# Editing an antibody against a helix-turn-helix protein

The target is a helix-turn-helix domain-containing protein from the Vibrio harveyi group; the sequence used may be one domain of it. Helix-turn-helix domains are best known for binding DNA. The binder is an antibody Fv, a heavy and a light variable domain, with residues numbered sequentially along each chain.

Target sequence: MGVDTAIRMGMAKEKLSSSDMAGRCGVVRSTVSRWVNGKTTPSQEQQKEMAEIFRVKYNSFGGVSIRKSKPTYLD

Starting design: VH: EVQLVESGGGLVQPGRSLKLSCLASGSIFEDYAMKWIRQAPGKGLEWVASISGLNGLTYYADTVKGRFTISRDNARNTLYLQMTSLRSEDTALYYCAATERYSKTYAILFWGPGTVVTVSS VL: EIVLTQSPTTMAASPGEKVTLNCLASSSVNYMTWYQQKSGASPKLWIYGTSNLASGVPNRFSGSGSGTSYSLAISSMEAEDVATYYCLHDWNIRTPTFGAGTKLELK

The two are predicted to dock like this:
């Protein structure tokens, strides 16, 4: 699984738009667009942060196990 | 609900070390990104360090890089701050804080009562 | 890094007055979080995701804004609202930036 596919899948699961993802990553929306379309690749540090956002362990971002944990106290 | 209780503060001389602890109870500790935030007497809130819940990522304020180390022991539900080479500017109330996440935002949801660190000759 | 500038630094309001506290970000962000801190107490989450009131926050409080400009408003000041209010944009573990705070006092 490529990094761009992993990002698209994580965003879909978490229901994050490109704008939401840009806000969480501290980048502009166009940077996220380039990532999800495979035009550029986020840094290893950014991929580890995305793993936190998507609630998965970072082993190899494109092939990591999905950790299921759920409730937010504010929901 | 999560309860956070800090300990390990005290009066120390400049150049000395302290290790702060924060015990979390209630919900699953490993789900939270944890932070240390400090407040000098009469001053505002200042972020010190963060550690992620899942992948062990750490970040530090420039004012403490190289001197402070944040760590966590998920088996003991405990967050730590190892402080070395302490300076008078480090005098503050140190809060343990837990960041909750949801679909679109993050927020610091839980704060402890804080532990006082005084660095004075 | 994003710098948050809160204004005014100190504000006094009479009971019943409308209060507006401002938070200006040096770059665009997509939400803002607000904390209330009373003298001698830990901060409390007050408003999250720009406009959502935390549990127990009175409905006279509201939050709004987008881009670089965010506000916390109180429709009718009450004595219990005396506190310092901080804005924060939290990127989970990255360098969170607190505003310097607005101290709200009773006139």
């Amino acid at each position: 699984m490529g990094v761009d596919t992993a990002i698209r899948m994580g965003m879909a699961k978490e229901k994050l738009s490109s704008s939401d993802m840009a806000g969480r990553c501290g980048v502009v929306r166009s940077t996220v667009s380039r990532w999800v379309n495979g035009k550029t690749t986020p840094s290893q540090e950014q991929q580890k942060e995305m793993a936190e956002i998507f609630r998965v362990k970072y082993n190899s971002f494109g092939g990591v196990s999905i950790r299921k944990s759920k409730p937010t106290y504010l929901d | 609900e999560v309860q956070l209780v800090e300990s390990g503060g005290g009066l120390v001389q400049p150049g000395r070390s302290l290790k702060l602890s924060c015990l979390a109870s209630g919900s699953i500790f490993e789900d939270y990104a944890m932070k240390w935030i400090r407040q000098a007497p009469g001053k505002g809130l200042e972020w010190v360090a963060s550690i992620s819940g899942l992948n062990g990522l750490t970040y530090y304020a420039d004012t403490v890089k190289g001197r402070f180390t944040i760590s966590r022991d998920n088996a003991r539900n405990t967050l730590y701050l190892q402080m070395t080479s302490l300076r008078s500017e480090d005098t503050a109330l140190y809060y343990c804080a837990a960041t909750e996440r949801y679909s679109k935002t993050y927020a610091i949801l839980f704060w402890g009562p804080g532990t006082v660190v005084t660095v004075s000759s | 890094e994003i710098v948050l500038t809160q204004s005014p630094t100190t504000m006094a309001a009479s009971p019943g007055e409308k209060v507006t506290l401002n938070c200006l970000a040096s770059s665009s962000v997509n939400y803002m979080t607000w904390y209330q801190q009373k003298s001698g107490a830990s901060p409390k989450l007050w408003i999250y995701g720009t406009s959502n009131l935390a549990s127990g926050v009175p409905n006279r409080f509201s939050g709004s804004g987008s881009g670089t400009s965010y506000s916390l408003a109180i429709s009718s000041m009450e004595a219990e609202d005396v506190a310092t209010y901080y804005c924060l944009h939290d990127w989970n573990i990255r360098t969170p930036t607190f505003g310097a705070g607005t101290k709200l006092e009773l006139k």

The modelled site joins two helical stretches of the target, one around Asp20 to Arg24 and one around Lys48 to Glu52, to the loop after the second and to the chain's tail near Thr72 to Leu74. It is rich in charge, with acidic Asp20, Glu49 and Glu52 close to basic Arg24, Lys48 and Arg55.

Nothing here was measured: the structures are predictions, and each edit's effect was inferred from how a structure prediction model judged the interface. Each round edited the working design, the best found so far.

## Round 1: heavy Ser52 to Asn, light Arg94 to His

Heavy Ser52, in CDR2, hydrogen-bonded to the target's Glu52 and rested against it. Light Arg94, in CDR3, formed a salt bridge with the target's Glu49. With both changed, the design ranked far worse, and the edits were dropped. The model reached no reliable placement, so there are no new contacts to read. Histidine is usually less positively charged than arginine, which may have weakened the pairing with Glu49, but the two edits can't be separated.

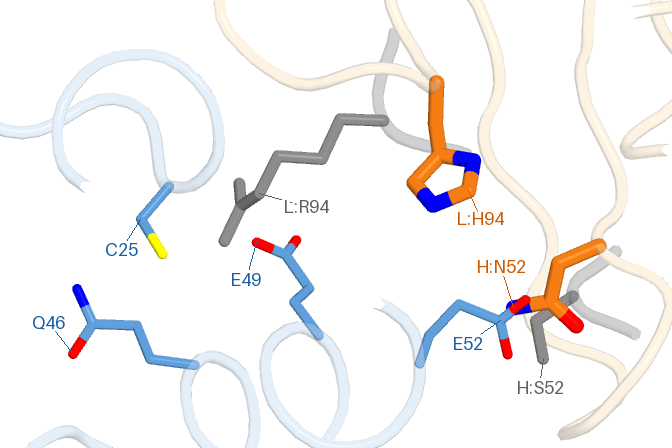
Light Arg94 to His and heavy Ser52 to Asn near target Glu49 and Glu52, with the old side chains gray, the new ones orange and the target's residues blue. Here and below, any dashes link polar atoms that lie close in one sampled model; the description keeps to bonds found in a majority of the models.

## Round 2: heavy Ala33 to Ser, heavy Arg101 to Thr

Heavy Ala33, in CDR1, had no steady contact. Heavy Arg101, in CDR3, had a salt bridge with the target's Glu14 but also sat close to two like charges, Arg24 and Arg55. The double edit was a better predicted binder and became the working design. Ser33 grazed Glu52, and Thr101 lightly met Glu52 and Arg55. The pose shifted, bringing light Asn30 into a hydrogen bond with Asp20. Relief from the like charges may have outweighed the lost salt bridge, though the edits came together.

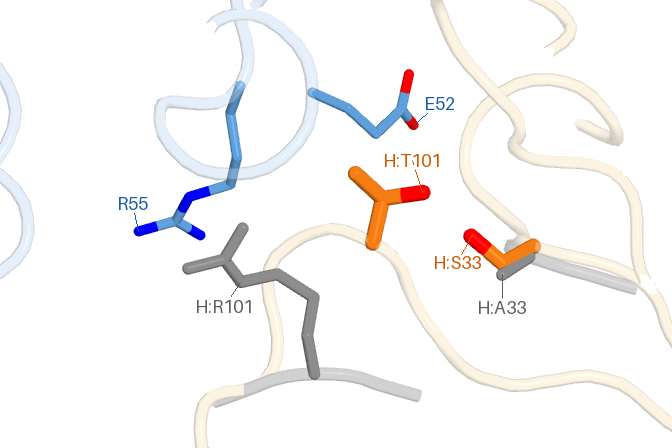
Heavy Arg101 to Thr and heavy Ala33 to Ser near target Glu52 and Arg55, with the old binder laid onto the new pose.

## Round 3: heavy Lys104 to Pro, light Trp91 to Gln

In the working design, heavy Lys104, in CDR3, made only marginal contact with the target's Glu14 and Arg55. Light Trp91, in CDR3, lay against Asp20, Gly23 and Arg24 and hydrogen-bonded to the backbone of Asp20, while its own backbone hydrogen-bonded to Arg24. The pair brought a predicted loss and was set aside. The pose moved, leaving Gln91 with a slight touch on Arg24 and Pro104 with one on Arg55. Losing the broad aromatic surface of tryptophan is a plausible cause.

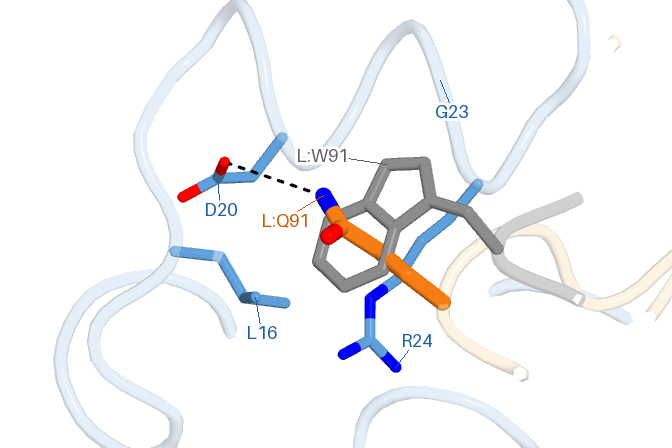
Light Trp91 to Gln near target Leu16, Asp20, Gly23 and Arg24.

## Round 4: light Trp91 to Gln, light Asn92 to Tyr

The same Trp91 edit was now paired with its neighbor Asn92, which had only grazed the target's Gly23, Arg24 and Gly26. This too ranked worse, and the working design stood. Tyr92 did settle against Arg24 and Ile53, but Gln91 kept only faint contact, and in the shifted pose light Asn30 lost its hydrogen bond to Asp20. A new aromatic ring next door apparently did not make up for what was lost.

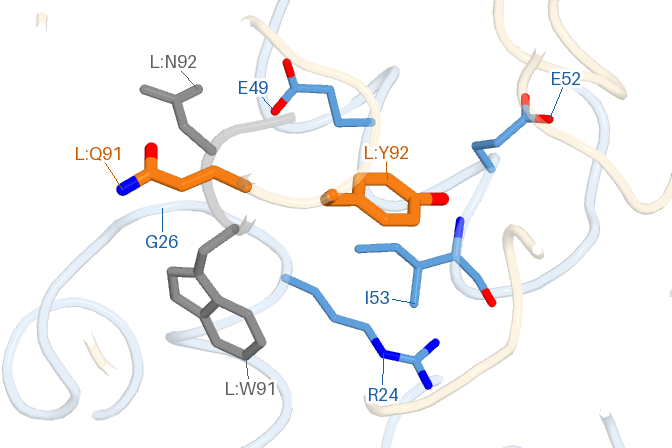
Light Trp91 to Gln and light Asn92 to Tyr near target Arg24 and Ile53, with the old binder laid onto the new pose.

## Round 5: heavy Leu57 to Arg, heavy Tyr102 to Ile

Heavy Leu57, in CDR2, lay against the target's Lys48 and Glu49. Heavy Tyr102, in CDR3, rested on Lys70, and its backbone hydrogen-bonded to Arg55. Changing both gave a far poorer predicted binder, and neither was kept. The model offered no trustworthy pose. Arginine at 57 would bring positive charge near Lys48, which may have hurt, but Tyr102 could equally be responsible.

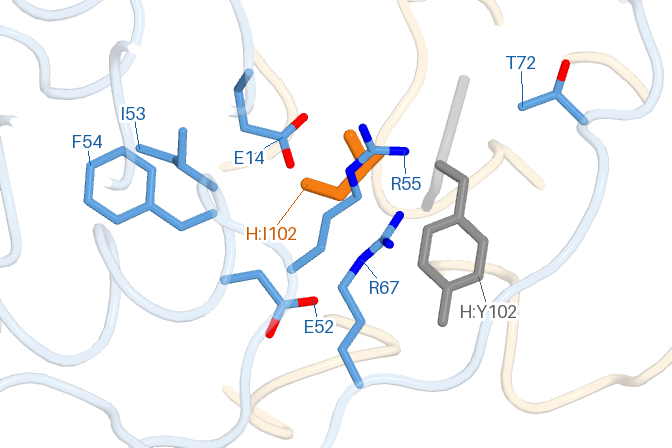
Heavy Tyr102 to Ile near target Arg55, Arg67 and Thr72, with the variant laid onto the earlier design's pose.

## Round 6: light Asn30 to Arg

Light Asn30, in CDR1, hydrogen-bonded to the target's Asp20. The single edit was a predicted gain, and Arg30 joined the working design. It formed a salt bridge with Asp20. Opposite charges probably suit this acidic spot better than a neutral side chain does.

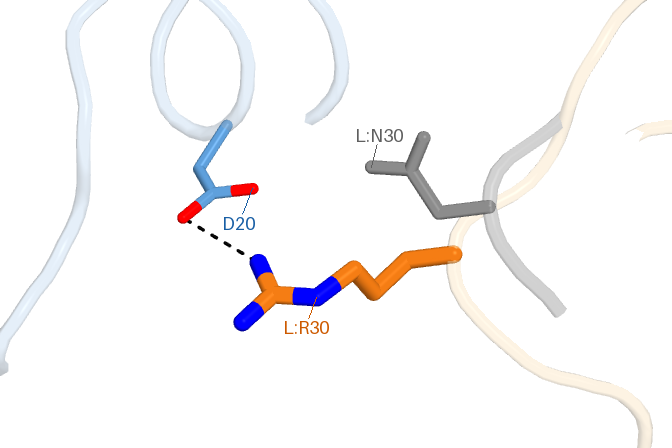
Light Asn30 to Arg near target Asp20.

## Round 7: heavy Gly53 to Asn

Heavy Gly53, in CDR2, hydrogen-bonded to the target's Glu52 through its backbone. With asparagine there, the design ranked worse, and glycine stayed. The backbone hydrogen bond vanished, as did the one from neighboring Leu54 to Glu52, and Asn53 merely skimmed Lys57. Heavy Glu100 and Ser103 also lost hydrogen bonds to the target's tail. The added side chain may simply be too bulky here.

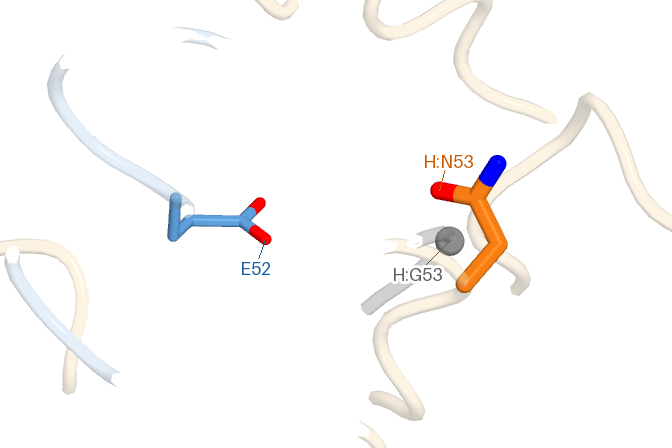
Heavy Gly53 to Asn near target Glu52.

## Round 8: heavy Ile28 to Thr, heavy Tyr106 to Thr

Heavy Ile28, in CDR1, had no steady contact. Heavy Tyr106, in CDR3, hydrogen-bonded to the target's Arg24 and lay against it. The double edit ranked about level, so the working design was unchanged. Thr28 still met nothing, Thr106 only brushed Arg24, and heavy Ser103 lost a backbone hydrogen bond to Arg55. The tyrosine's contact with Arg24 may count for little in the prediction.

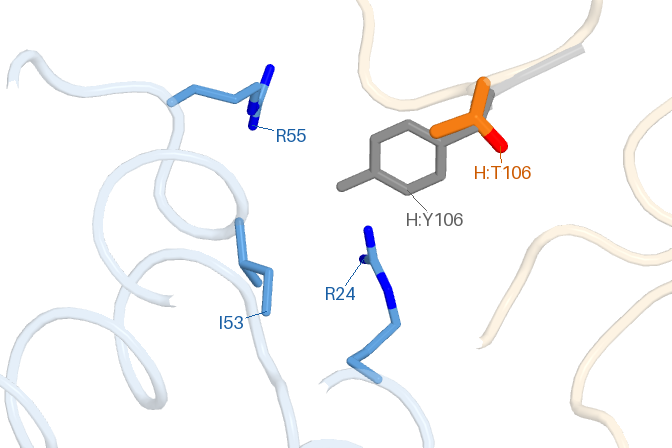
Heavy Tyr106 to Thr near target Arg24, Ile53 and Arg55.

## Round 9: light Tyr48 to Trp, light Arg94 to Tyr

Light Tyr48, a framework residue, rested on the target's Leu74 and hydrogen-bonded to its backbone. Light Arg94 held its salt bridge with Glu49. Replacing both caused a large predicted loss, and both originals remained. No dependable pose emerged. Tyrosine cannot supply arginine's positive charge opposite Glu49, a likely part of the problem, though the Tyr48 edit may share the blame.

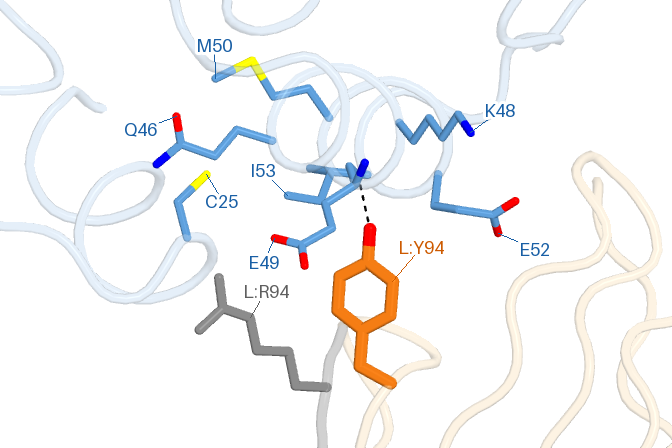
Light Arg94 to Tyr near target Lys48, Glu49 and Glu52.

## Round 10: heavy Ser52 to Gly

Here heavy Ser52, with its hydrogen bond to the target's Glu52, was changed alone. The result was a far poorer predicted binder, and serine was retained. Gly52 scarcely met Glu52. Heavy Ser33 picked up a hydrogen bond to Glu52, but this did not rescue the design. Glycine has no hydroxyl with which to replace the serine's contact, which probably matters.

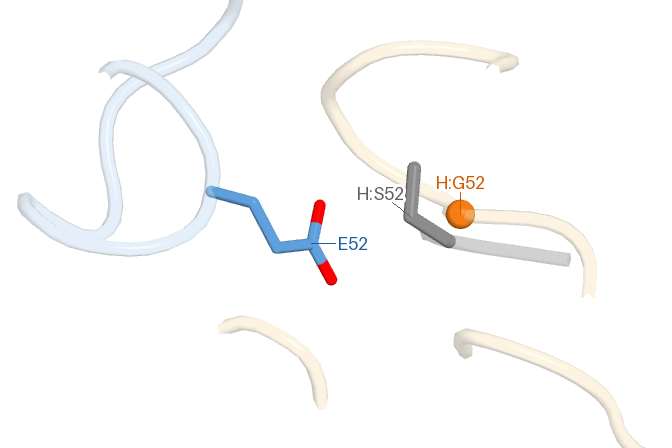
Heavy Ser52 to Gly near target Glu52.

## Round 11: heavy Asn55 to Ala, heavy Tyr59 to Arg

Heavy Asn55, in CDR2, hydrogen-bonded through its side chain to the target's Glu52 and to the backbone of Val56 and Tyr58. Heavy Tyr59, close by, hydrogen-bonded to Glu49. Together the edits ranked far worse and were not carried forward. The new placement was too uncertain to interpret. Alanine cannot form the side-chain hydrogen bonds of asparagine, a reasonable suspect, but Tyr59 changed too.

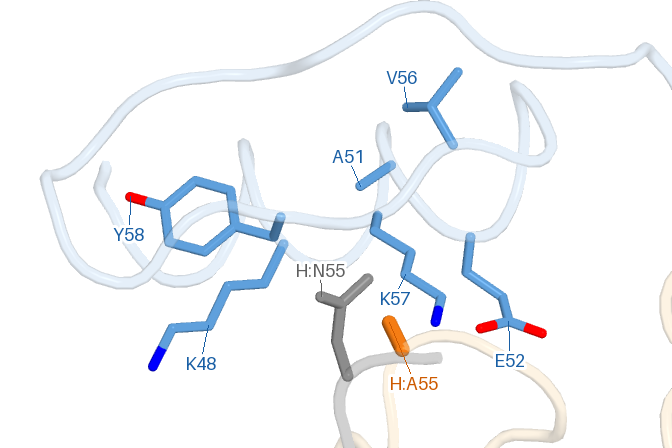
Heavy Asn55 to Ala near target Glu52, Val56, Lys57 and Tyr58.

## Round 12: heavy Leu57 to Val, light Ser55 to Lys

Heavy Leu57 now lay against the target's Lys48, Glu49 and Glu52, while light Ser55, in CDR2, just grazed Tyr73. The pair was a poorer predicted binder, and the working design held. Val57 kept only Glu52, and Lys55 still did no more than graze Tyr73. Valine's smaller side chain may cover too little of the helix.

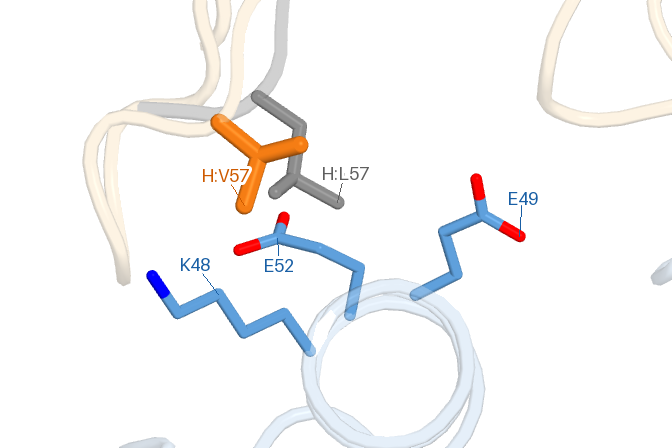
Heavy Leu57 to Val near target Lys48, Glu49 and Glu52.

## Round 13: heavy Tyr106 to Thr

This time the Tyr106 edit stood alone, again giving up the hydrogen bond and packing on the target's Arg24. The prediction was essentially unchanged, and tyrosine stayed for the moment. Thr106 had no steady contact, and heavy Leu54 and Ser103 each lost a backbone hydrogen bond. The Arg24 contact again looks dispensable.

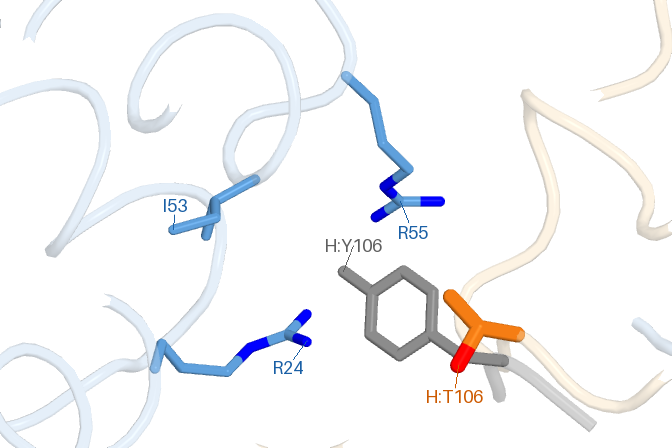
Heavy Tyr106 to Thr, made alone, near target Arg24, Ile53 and Arg55.

## Round 14: heavy Ile28 to Phe

Heavy Ile28 still had no steady partner on the target. Phenylalanine left the ranking much as it was, and the edit was not adopted. Phe28 found no steady contact either, which fits the flat result.

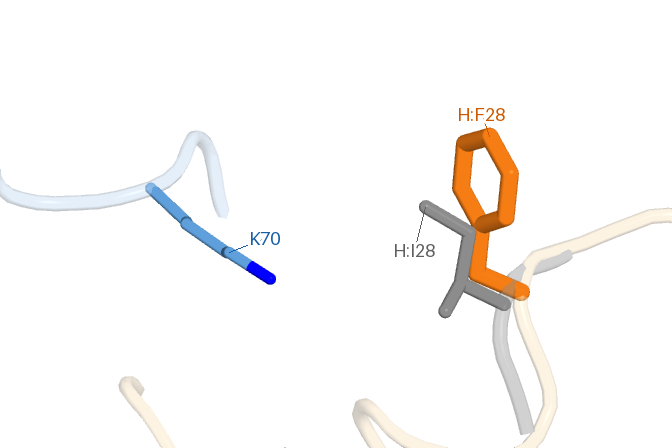
Heavy Ile28 to Phe near target Lys70.

## Round 15: heavy Tyr106 to Thr, light Pro96 to Ala

The Tyr106 edit returned, joined by one at light Pro96, a CDR3 residue without steady target contact. The combination ranked better, and both edits entered the working design. Neither new residue held the target steadily; heavy Phe110 gained packing on Tyr73, while Ser103 lost a backbone hydrogen bond to Arg55. Since Tyr106 to Thr alone had changed nothing, Pro96 to Ala may have helped, alone or in combination, but the contacts don't show how.

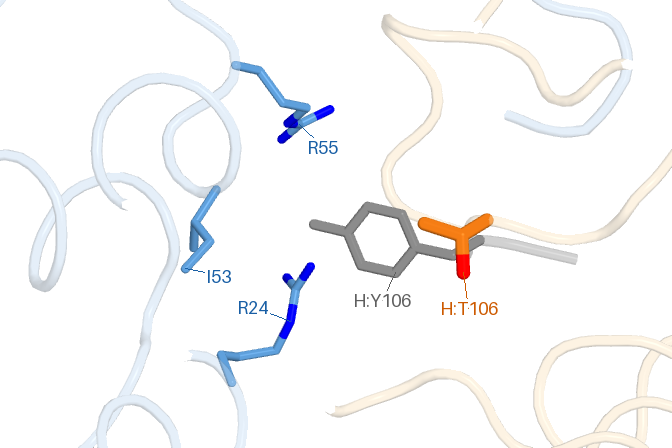
Heavy Tyr106 to Thr, from the pair with light Pro96 to Ala, near target Arg24, Ile53 and Arg55.

## Round 16: heavy Ser103 to Thr, light Trp91 to Gln

Heavy Ser103, in CDR3, rested on the target's Thr72 and hydrogen-bonded to Asp75. Light Trp91 lay against Leu16, Asp20, Gly23 and Arg24. The double edit was a predicted loss and was discarded. Thr103 kept Thr72 but lost Asp75; Gln91 kept its backbone hydrogen bond to Arg24 but none of the packing. The missing aromatic surface is again a fair explanation, if not the only one.

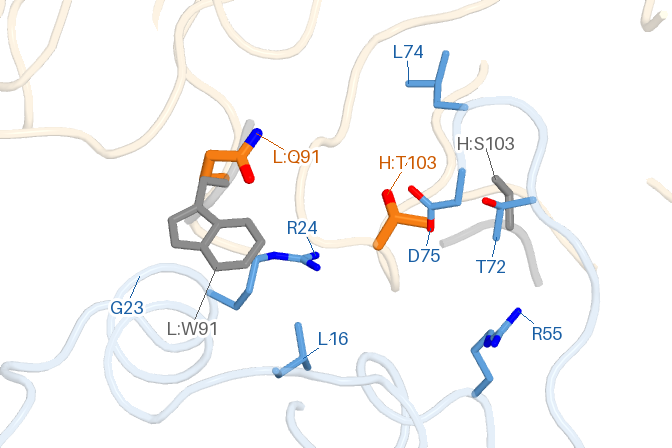
Light Trp91 to Gln and heavy Ser103 to Thr near target Gly23, Arg24, Thr72 and Asp75.

## Round 17: heavy Tyr59 to Arg, light Ile93 to Tyr

Heavy Tyr59 hydrogen-bonded to the target's Glu49. Light Ile93, in CDR3, packed on Glu49, Glu52 and Ile53 and shared a backbone-to-backbone hydrogen bond with Arg24. Changing both made a far poorer predicted binder, and both were rejected. Arg59 did form a salt bridge with Glu49, but Tyr93 kept only Glu52 and lost the backbone link. Tyrosine is bulkier and more polar than isoleucine, so it may fit this spot badly.

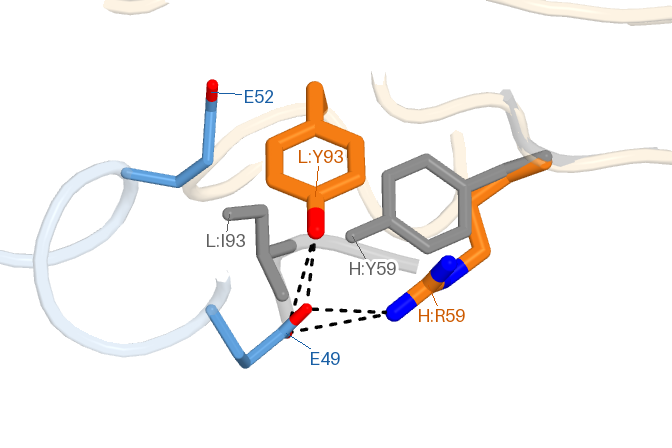
Light Ile93 to Tyr and heavy Tyr59 to Arg near target Glu49 and Glu52, with the old binder laid onto the new pose.

## The best design

The best design overall was the one from Round 15. It carries heavy Ala33 to Ser, Arg101 to Thr and Tyr106 to Thr, with light Asn30 to Arg and Pro96 to Ala. It ranked far better than the start, on an interface predicted with moderate confidence.

Final design: VH: EVQLVESGGGLVQPGRSLKLSCLASGSIFEDYSMKWIRQAPGKGLEWVASISGLNGLTYYADTVKGRFTISRDNARNTLYLQMTSLRSEDTALYYCAATETYSKTTAILFWGPGTVVTVSS VL: EIVLTQSPTTMAASPGEKVTLNCLASSSVRYMTWYQQKSGASPKLWIYGTSNLASGVPNRFSGSGSGTSYSLAISSMEAEDVATYYCLHDWNIRTATFGAGTKLELK

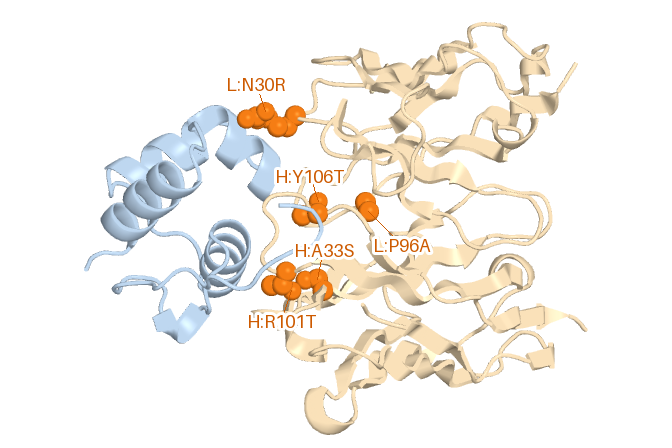
The whole final complex, with the target pale blue, the binder pale orange and the side chains that differ from the start as orange spheres.

## What this target wants from a binder

The predictions favor matching the target's charges. A positive side chain at light 30 suits Asp20, the clearest single gain. Arginine at light 94 suits Glu49; both replacements ranked far worse, though each had a partner edit. Near Arg24 and Arg55, a neutral residue at heavy 101 seems preferable to arginine, but that edit was never tested alone.

Heavy CDR2 appears to carry much of the interface. Small, polar Ser52 faces Glu52, and its loss alone was costly. Gly53 is best left without a side chain. Asn55 likely matters for its hydrogen bonds, and Leu57 for its greasy bulk, though the evidence for both comes from paired edits.

In light CDR3, the predictions favor a broad aromatic at 91, since glutamine ranked worse in every pairing, and probably isoleucine at 93. Heavy 28 and 106 tolerate change. What to avoid is trading a fitted contact for a new one nearby: added aromatics and even a fresh salt bridge did not offset such losses here.